# Mutational analysis of a minibinder against an ABM domain-containing protein

Target, an ABM domain-containing protein from Alphaproteobacteria: MAVVTTLDIAGLTAEDYSRILDRIGVEKRPAGGIYQHIAHATDDGYRIIEIWDDKAGLELFLQDTLFPAAQELQIQREMTIMTQTLHNIFVPRIGDLTALANDAPGGPVKRAKV

Starting minibinder, 85 residues: SQVTTTYRPQSKPFRLGDALVVLTRVDAEEVDDADPRPRRSRAYYLRVRRADGSVQRVPGLTLAELARVLGISPAEVERHRAAAQ

This is the structural model for those sequences.
């Protein structure tokens, strides 16, 4: 059963978020089992809301890919993950999501122009 | 049910030979729909990145077990933990 995962990463900055994503290349070569990734700043760091095929897939991605990259970049933060079973997903404008992602200020298109 | 997992770095990266090592604590809490009492656990692991780029995770239930796996004294593990405070 698919899960909704909420990741709270203490002290993470927008620059750190971008460095990690660029290092691992996950936006071009997504991990198996992820459906979507939404990120926003919080008062304390960053929150990431994802949908995965299962919790184990996220855990493997963290251990094998994300945490090693963060270690190499010397960006190690406390991360808290809350996992709940997916109840429903509703995306009326699924055909517009690529354009939205291209316009996102922290997304891969805007980062590549820097 | 609801599962909350927290990964807490317990050291800055430190070198052991050619490897770069980080100690991490994992705290978990699970609440079952049928039983409101939470189940909690704590475990430690090392993430070891070697010179060839390979990554190894070494699980352990205690810091003493991890010191033995690393081939260093428990006092040295504690020094790395204390330096991260």
């Amino acid at each position: 059963m698919a899960v909704v995962t909420t990741l709270d990463i203490a002290g993470l900055t927008a620059e750190d978020y971008s460095r990690i994503l660029d290092r691992i290349g996950v936006e071009k070569r997504p991990a198996g089992g992820i459906y979507q990734h939404i990120a926003h700043a919080t008062d304390d760091g960053y929150r990431i809301i994802e949908i995965w095929d299962d919790k184990a897939g996220l855990e493997l991605f963290l251990q094998d890919t994300l945490f090693p990259a963060a270690q190499e970049l010397q960006i190690q933060r406390e991360m808290t993950i809350m996992t709940q079973t997916l109840h429903n997903i509703f995306v009326p404008r699924i055909g517009d999501l690529t354009a939205l992602a291209n316009d996102a200020p922290g997304g891969p298109v805007k980062r590549a122009k820097v | 049910s609801q599962v909350t997992t927290t990964y807490r770095p317990q050291s800055k990266p430190f070198r052991l030979g050619d490897a770069l090592v980080v100690l991490t604590r994992v705290d978990a809490e699970e609440v079952d729909d049928a039983d409101p009492r939470p189940r909690r656990s704590r475990a430690y692991y090392l993430r070891v990145r070697r010179a060839d780029g390979s990554v190894q995770r070494v699980p352990g239930l205690t810091l003493a077990e991890l010191a033995r796996v690393l081939g260093i004294s428990p006092a040295e593990v504690e020094r790395h933990r204390a330096a991260a405070q």

The site comprised a target strand (M79 to Q84), the preceding loop (Q76 to E78) and a helical surface running from K55 to E72. Binder strand 1 paired with the target strand through backbone hydrogen bonds, while binder strands 2 to 4 lay mainly against the helical surface. All structures and binding changes here were predicted computationally, not observed. Each round mutated the parent sequence, meaning the best design up to that point.

## Round 1: Y7V

The Y7V variant's predicted affinity was lower than the parent's. In strand 1, binder Y7 had rested against target F67 and I81. Valine kept the backbone hydrogen bond to target M79 and the contact with F67 but no longer reached I81, suggesting that it was too short to span this hydrophobic patch. Tyrosine was retained.

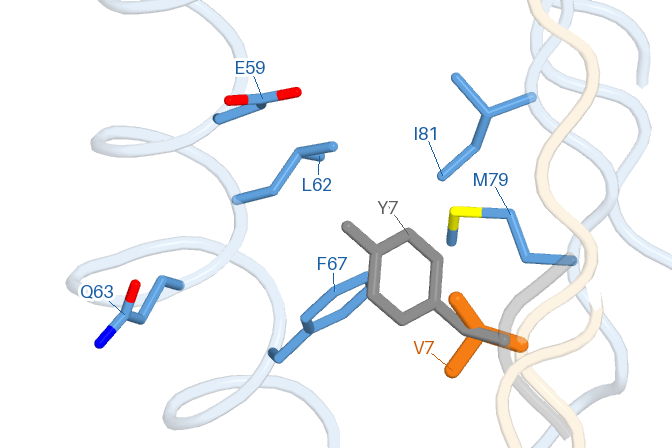
Y7V with target E59, L62, Q63, F67, M79 and I81, showing the old side chain in gray, the new one in orange and target residues in blue. These views use one predicted model apiece and draw its polar contacts as dashes; a bond that most other predictions lack is treated as absent in the text.

## Round 2: R8N

Taken alone, R8N was expected to bind less tightly than the parent sequence. Binder R8, in strand 1, had lain along target E78 and formed a salt bridge with it. The shorter, neutral asparagine only grazed E78, and the missing charge pair probably accounted for the decline. The mutation was discarded.

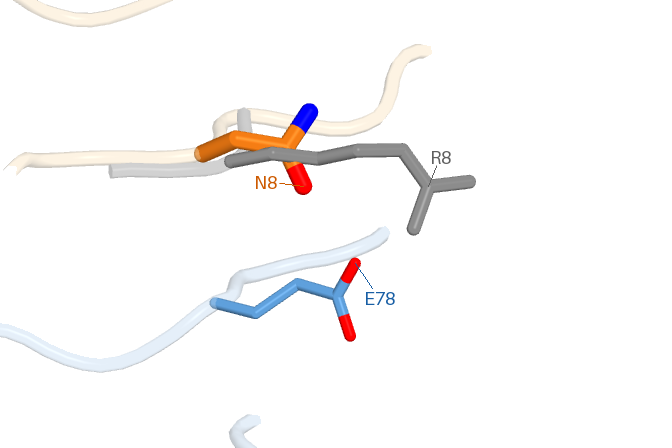
R8N beside target E78.

## Round 3: R8K

The computed effect of R8K on binding was roughly neutral. Lysine preserved both the packing and the salt bridge with target E78. Together with the asparagine result, this suggested that a long, positively charged side chain mattered more than arginine specifically. The parent was unchanged.

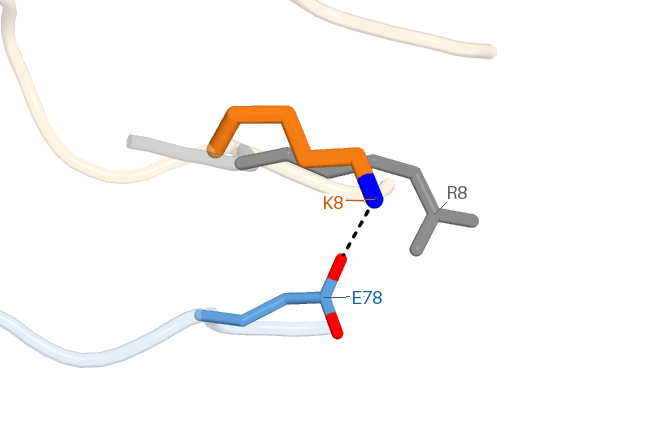
R8K beside target E78.

## Round 4: Y7D

Predicted affinity was far lower for Y7D than for the parent. The variant could not be placed reliably on the target, so its contacts were unknown. Aspartate presumably removed the aromatic packing against target F67 and I81 while bringing a charge to a nonpolar surface. It was not carried forward.

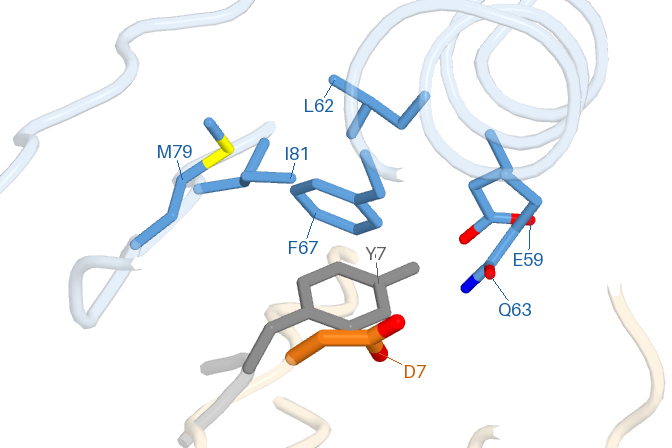
Y7D laid onto the earlier design's pose, with target residues including F67, M79 and I81.

## Round 5: V21L

By itself, V21L was modelled to bind about as tightly as the parent. Binder V21, in strand 2, had only brushed target Q71, and leucine made no persistent contact. A conservative hydrophobic exchange at so marginal a position apparently mattered little, and valine stayed.

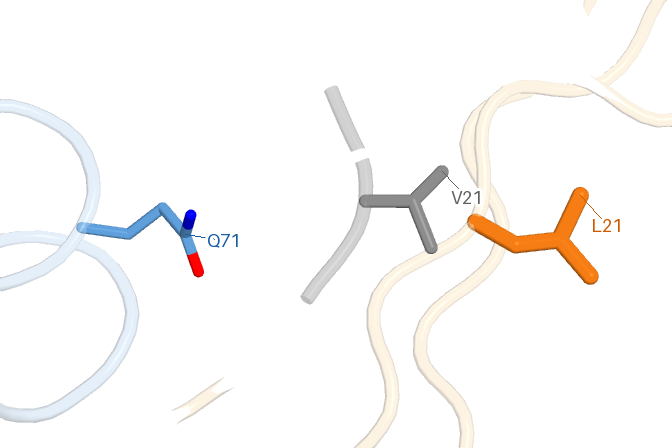
V21L with target Q71.

## Round 6: P9I

Judged against the parent, P9I had little predicted effect on binding. Binder P9, in strand 1, had packed against target loop residues Q76 and R77, whereas isoleucine leaned on target F67. One packing arrangement may have compensated for the other. Proline was retained.

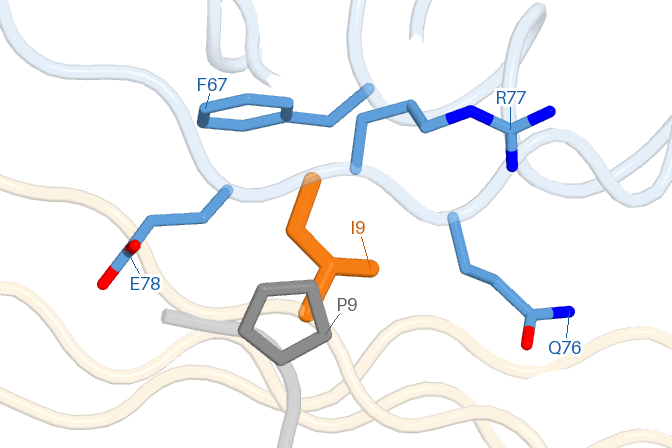
P9I among target F67, Q76, R77 and E78.

## Round 7: Q2E

The computed affinity of Q2E was about the same as the parent's. At this loop position near the binder's N terminus, glutamine and the similarly sized glutamate both rested on target M82. The added charge found no salt-bridge partner, and the mutation was not adopted.

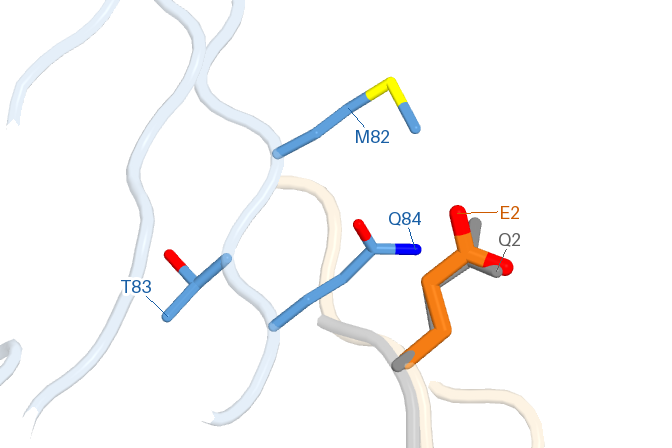
Q2E with target M82, T83 and Q84.

## Round 8: R47Q

On its own, R47Q was expected to bind about as well as the parent. Binder R47, in strand 3, had contacted target F67 and P68 and hydrogen-bonded to Q71. Glutamine maintained these interactions, also packing against Q71 and hydrogen-bonding to the F67 backbone, although binder Y45 lost its hold on target Q63. The positive charge therefore seemed dispensable here, but the parent stood.

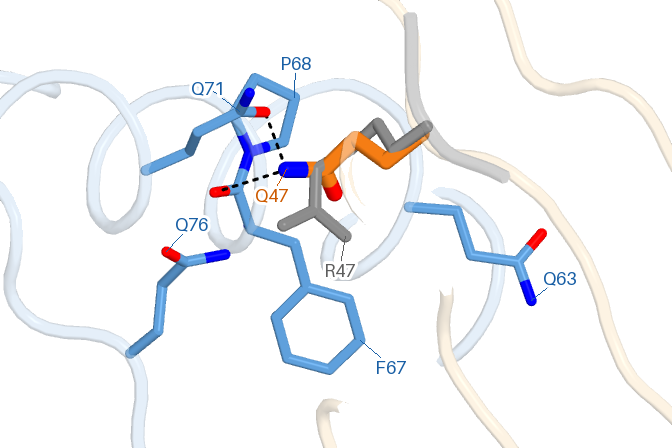
R47Q with target residues including F67, P68 and Q71.

## Round 9: P9Y

The predicted effect of P9Y was a large reduction in binding. No dependable bound arrangement emerged to compare with proline's packing on target Q76 and R77. Because isoleucine had been tolerated, the bulk of tyrosine was a likelier cause than the loss of proline's rigidity. The mutation was discarded.

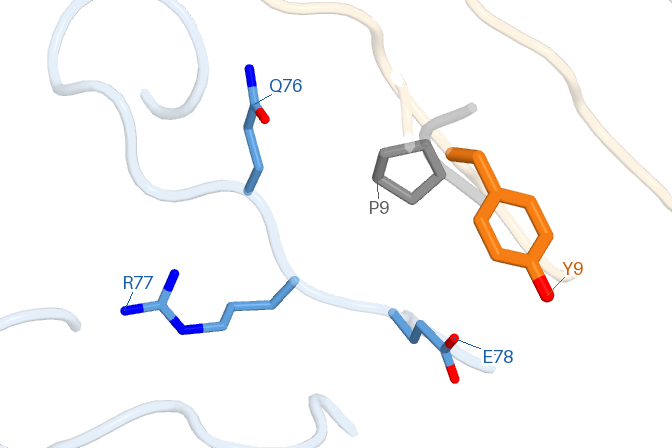
P9Y with target Q76, R77 and E78.

## Round 10: P13R

Compared with the parent, P13R had a higher predicted affinity. Binder P13, in strand 1, had rested against target Q76, while the longer, polar arginine hydrogen-bonded to target Q74. Elsewhere, binder S11 gained a hydrogen bond to target Q76 and binder Y7 reached target L62, though some other contacts lapsed. The benefit may have come from the new side chain or from this wider adjustment. The P13R variant became the parent sequence.

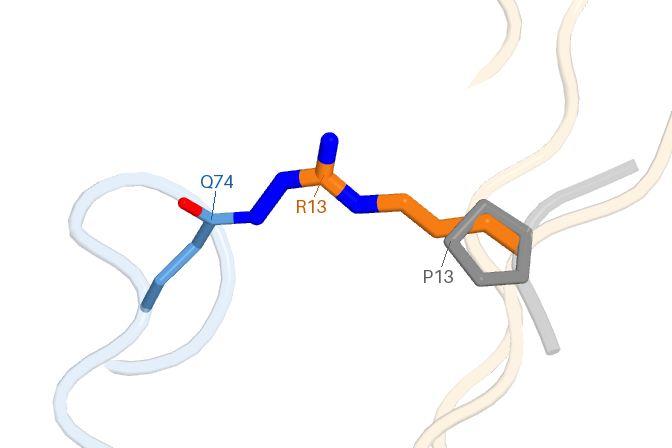
P13R with target Q74, the old binder laid onto the new pose.

## Round 11: S54E

The S54E variant was modelled to bind about as tightly as the new parent. Neither serine nor glutamate at this strand 4 position engaged the target consistently, which probably explained the indifference to charge. Serine was retained.

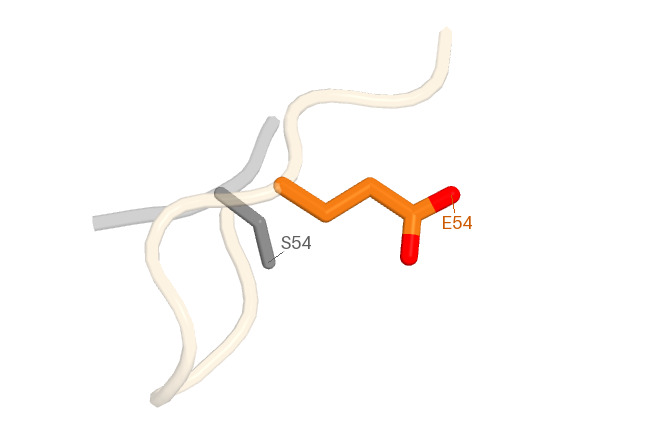
S54E, with no target residue near enough to be drawn.

## Round 12: T4S

The computed effect of T4S on binding was essentially neutral. Binder T4, in strand 1, had lightly touched target T80, I81 and M82, and serine settled against M82. The hydrogen bond from binder R13 to target Q74 disappeared without evident cost, suggesting that it was not essential. The parent was unchanged.

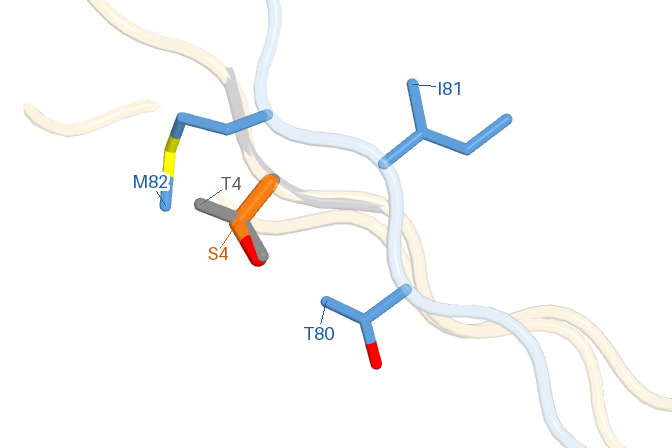
T4S with target T80, I81 and M82.

## Round 13: L23V

Predicted affinity was higher for L23V than for the parent. Leucine and valine at this strand 2 position both merely grazed target Q71. Binder R47 gained contact with target E72, and binder R13 lost its bond to target Q74. These contacts did not clearly explain the gain, although valine's preference for β-strands may have contributed. L23V joined P13R in the parent sequence.

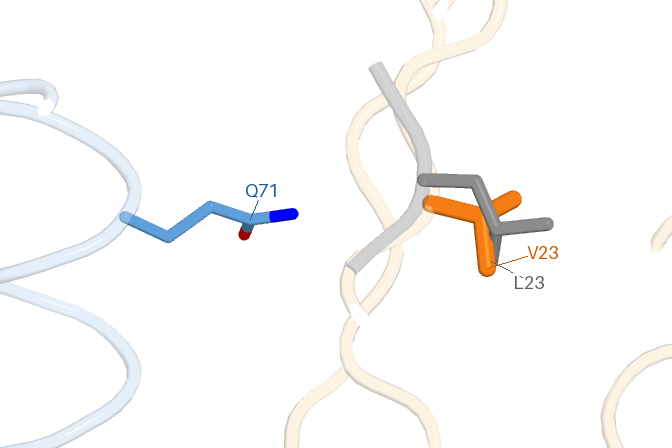
L23V with target Q71.

## Round 14: G60R

Added to that parent, G60R was expected to tighten binding. Binder G60, in a loop, had scarcely reached target Q63. Arginine packed against Q63 and formed a salt bridge with target D64, plausibly extending the interface onto an acidic part of the helical surface. The mutation was carried forward, making P13R+L23V+G60R the parent sequence.

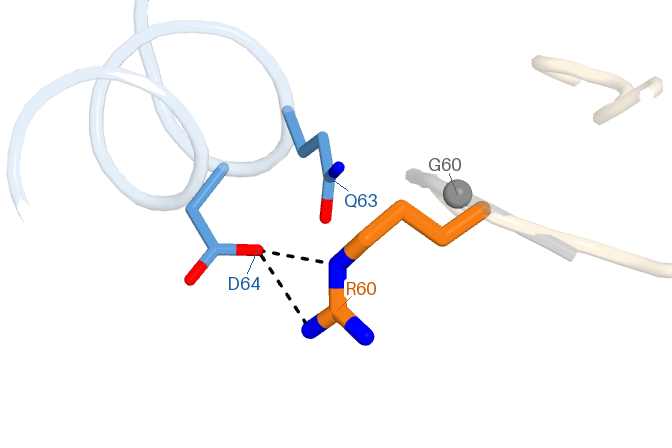
G60R with target Q63 and D64.

## Round 15: R8M

Judged against the parent, R8M caused a large predicted reduction in binding. The salt bridge with target E78 was lost. Methionine instead contacted target I9 and F67, its backbone paired with target R77, and binder Q2 left target M82. This suggested that strand 1 had shifted, and that the new hydrophobic contacts could not replace the original arrangement. Arginine was retained.

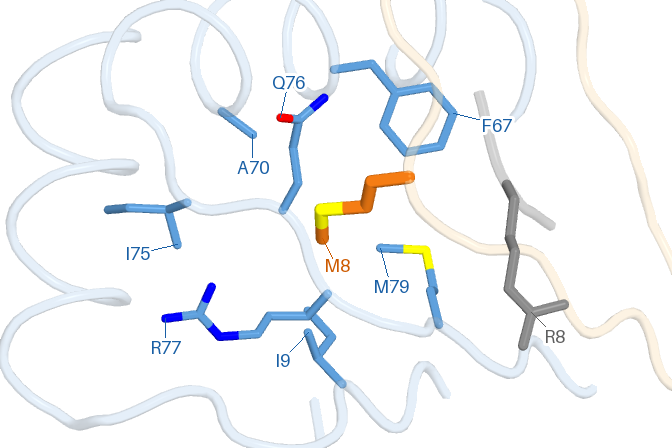
R8M with target residues including I9, F67 and R77, the old binder laid onto the new pose.

## Round 16: L46K

The computed affinity of L46K was far below the parent's. Both side chains at this strand 3 position only brushed target Q71, so direct contacts did not explain the drop. However, binder Y45 and R60 both lost their packing on target Q63. Replacing a hydrophobic residue with a charged one may have disturbed the binder structure that positioned them. The mutation was discarded.

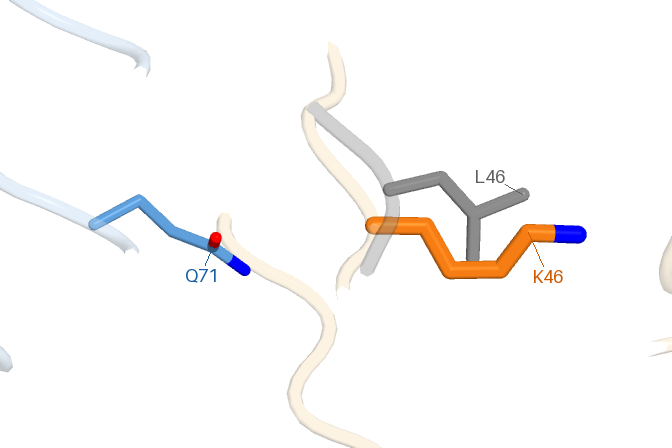
L46K with target Q71.

## Final design and target preferences

The best design was P13R+L23V+G60R, which was predicted to bind far better than the starting minibinder and had a confidently modelled interface.

Final sequence: SQVTTTYRPQSKRFRLGDALVVVTRVDAEEVDDADPRPRRSRAYYLRVRRADGSVQRVPRLTLAELARVLGISPAEVERHRAAAQ

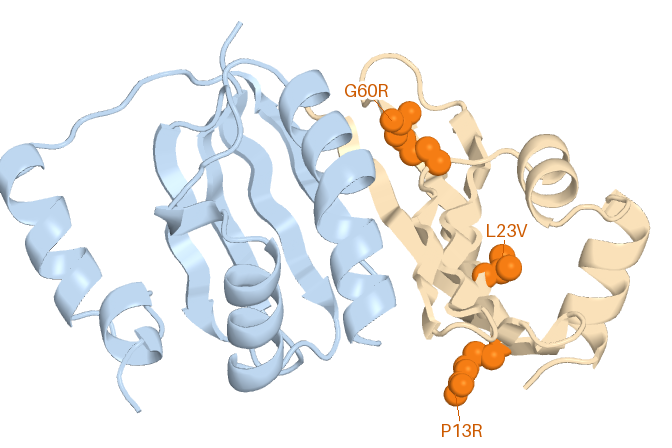
The final complex, with the target in pale blue, the binder in pale orange and side chains that differ from the start as orange spheres.

The predictions favored a binder strand whose V3, T5 and Y7 paired through the backbone with target T83, I81 and M79, respectively. Along it, they favored a large aromatic residue at position 7 to cover target L62, F67 and I81, arginine or lysine at position 8 to meet target E78, and proline or isoleucine at position 9.

Arginine was preferred at binder position 60, opposite target Q63 and D64. Arginine at 13 and valine at 23 were also favored, for less certain reasons. In the final model, binder Y45 covered target Q63, F67 and P68, binder T24 hydrogen-bonded to target Q71 and Q76, and binder E30 and R57 formed salt bridges with target K55 and E72, respectively, although none of these binder positions was mutated.

The substitutions tried at binder positions 2, 4, 21, 47 and 54 made little difference. The predictions argued against a small or acidic residue at 7, an uncharged residue at 8, a bulky aromatic at 9 and a positive charge in place of leucine at 46.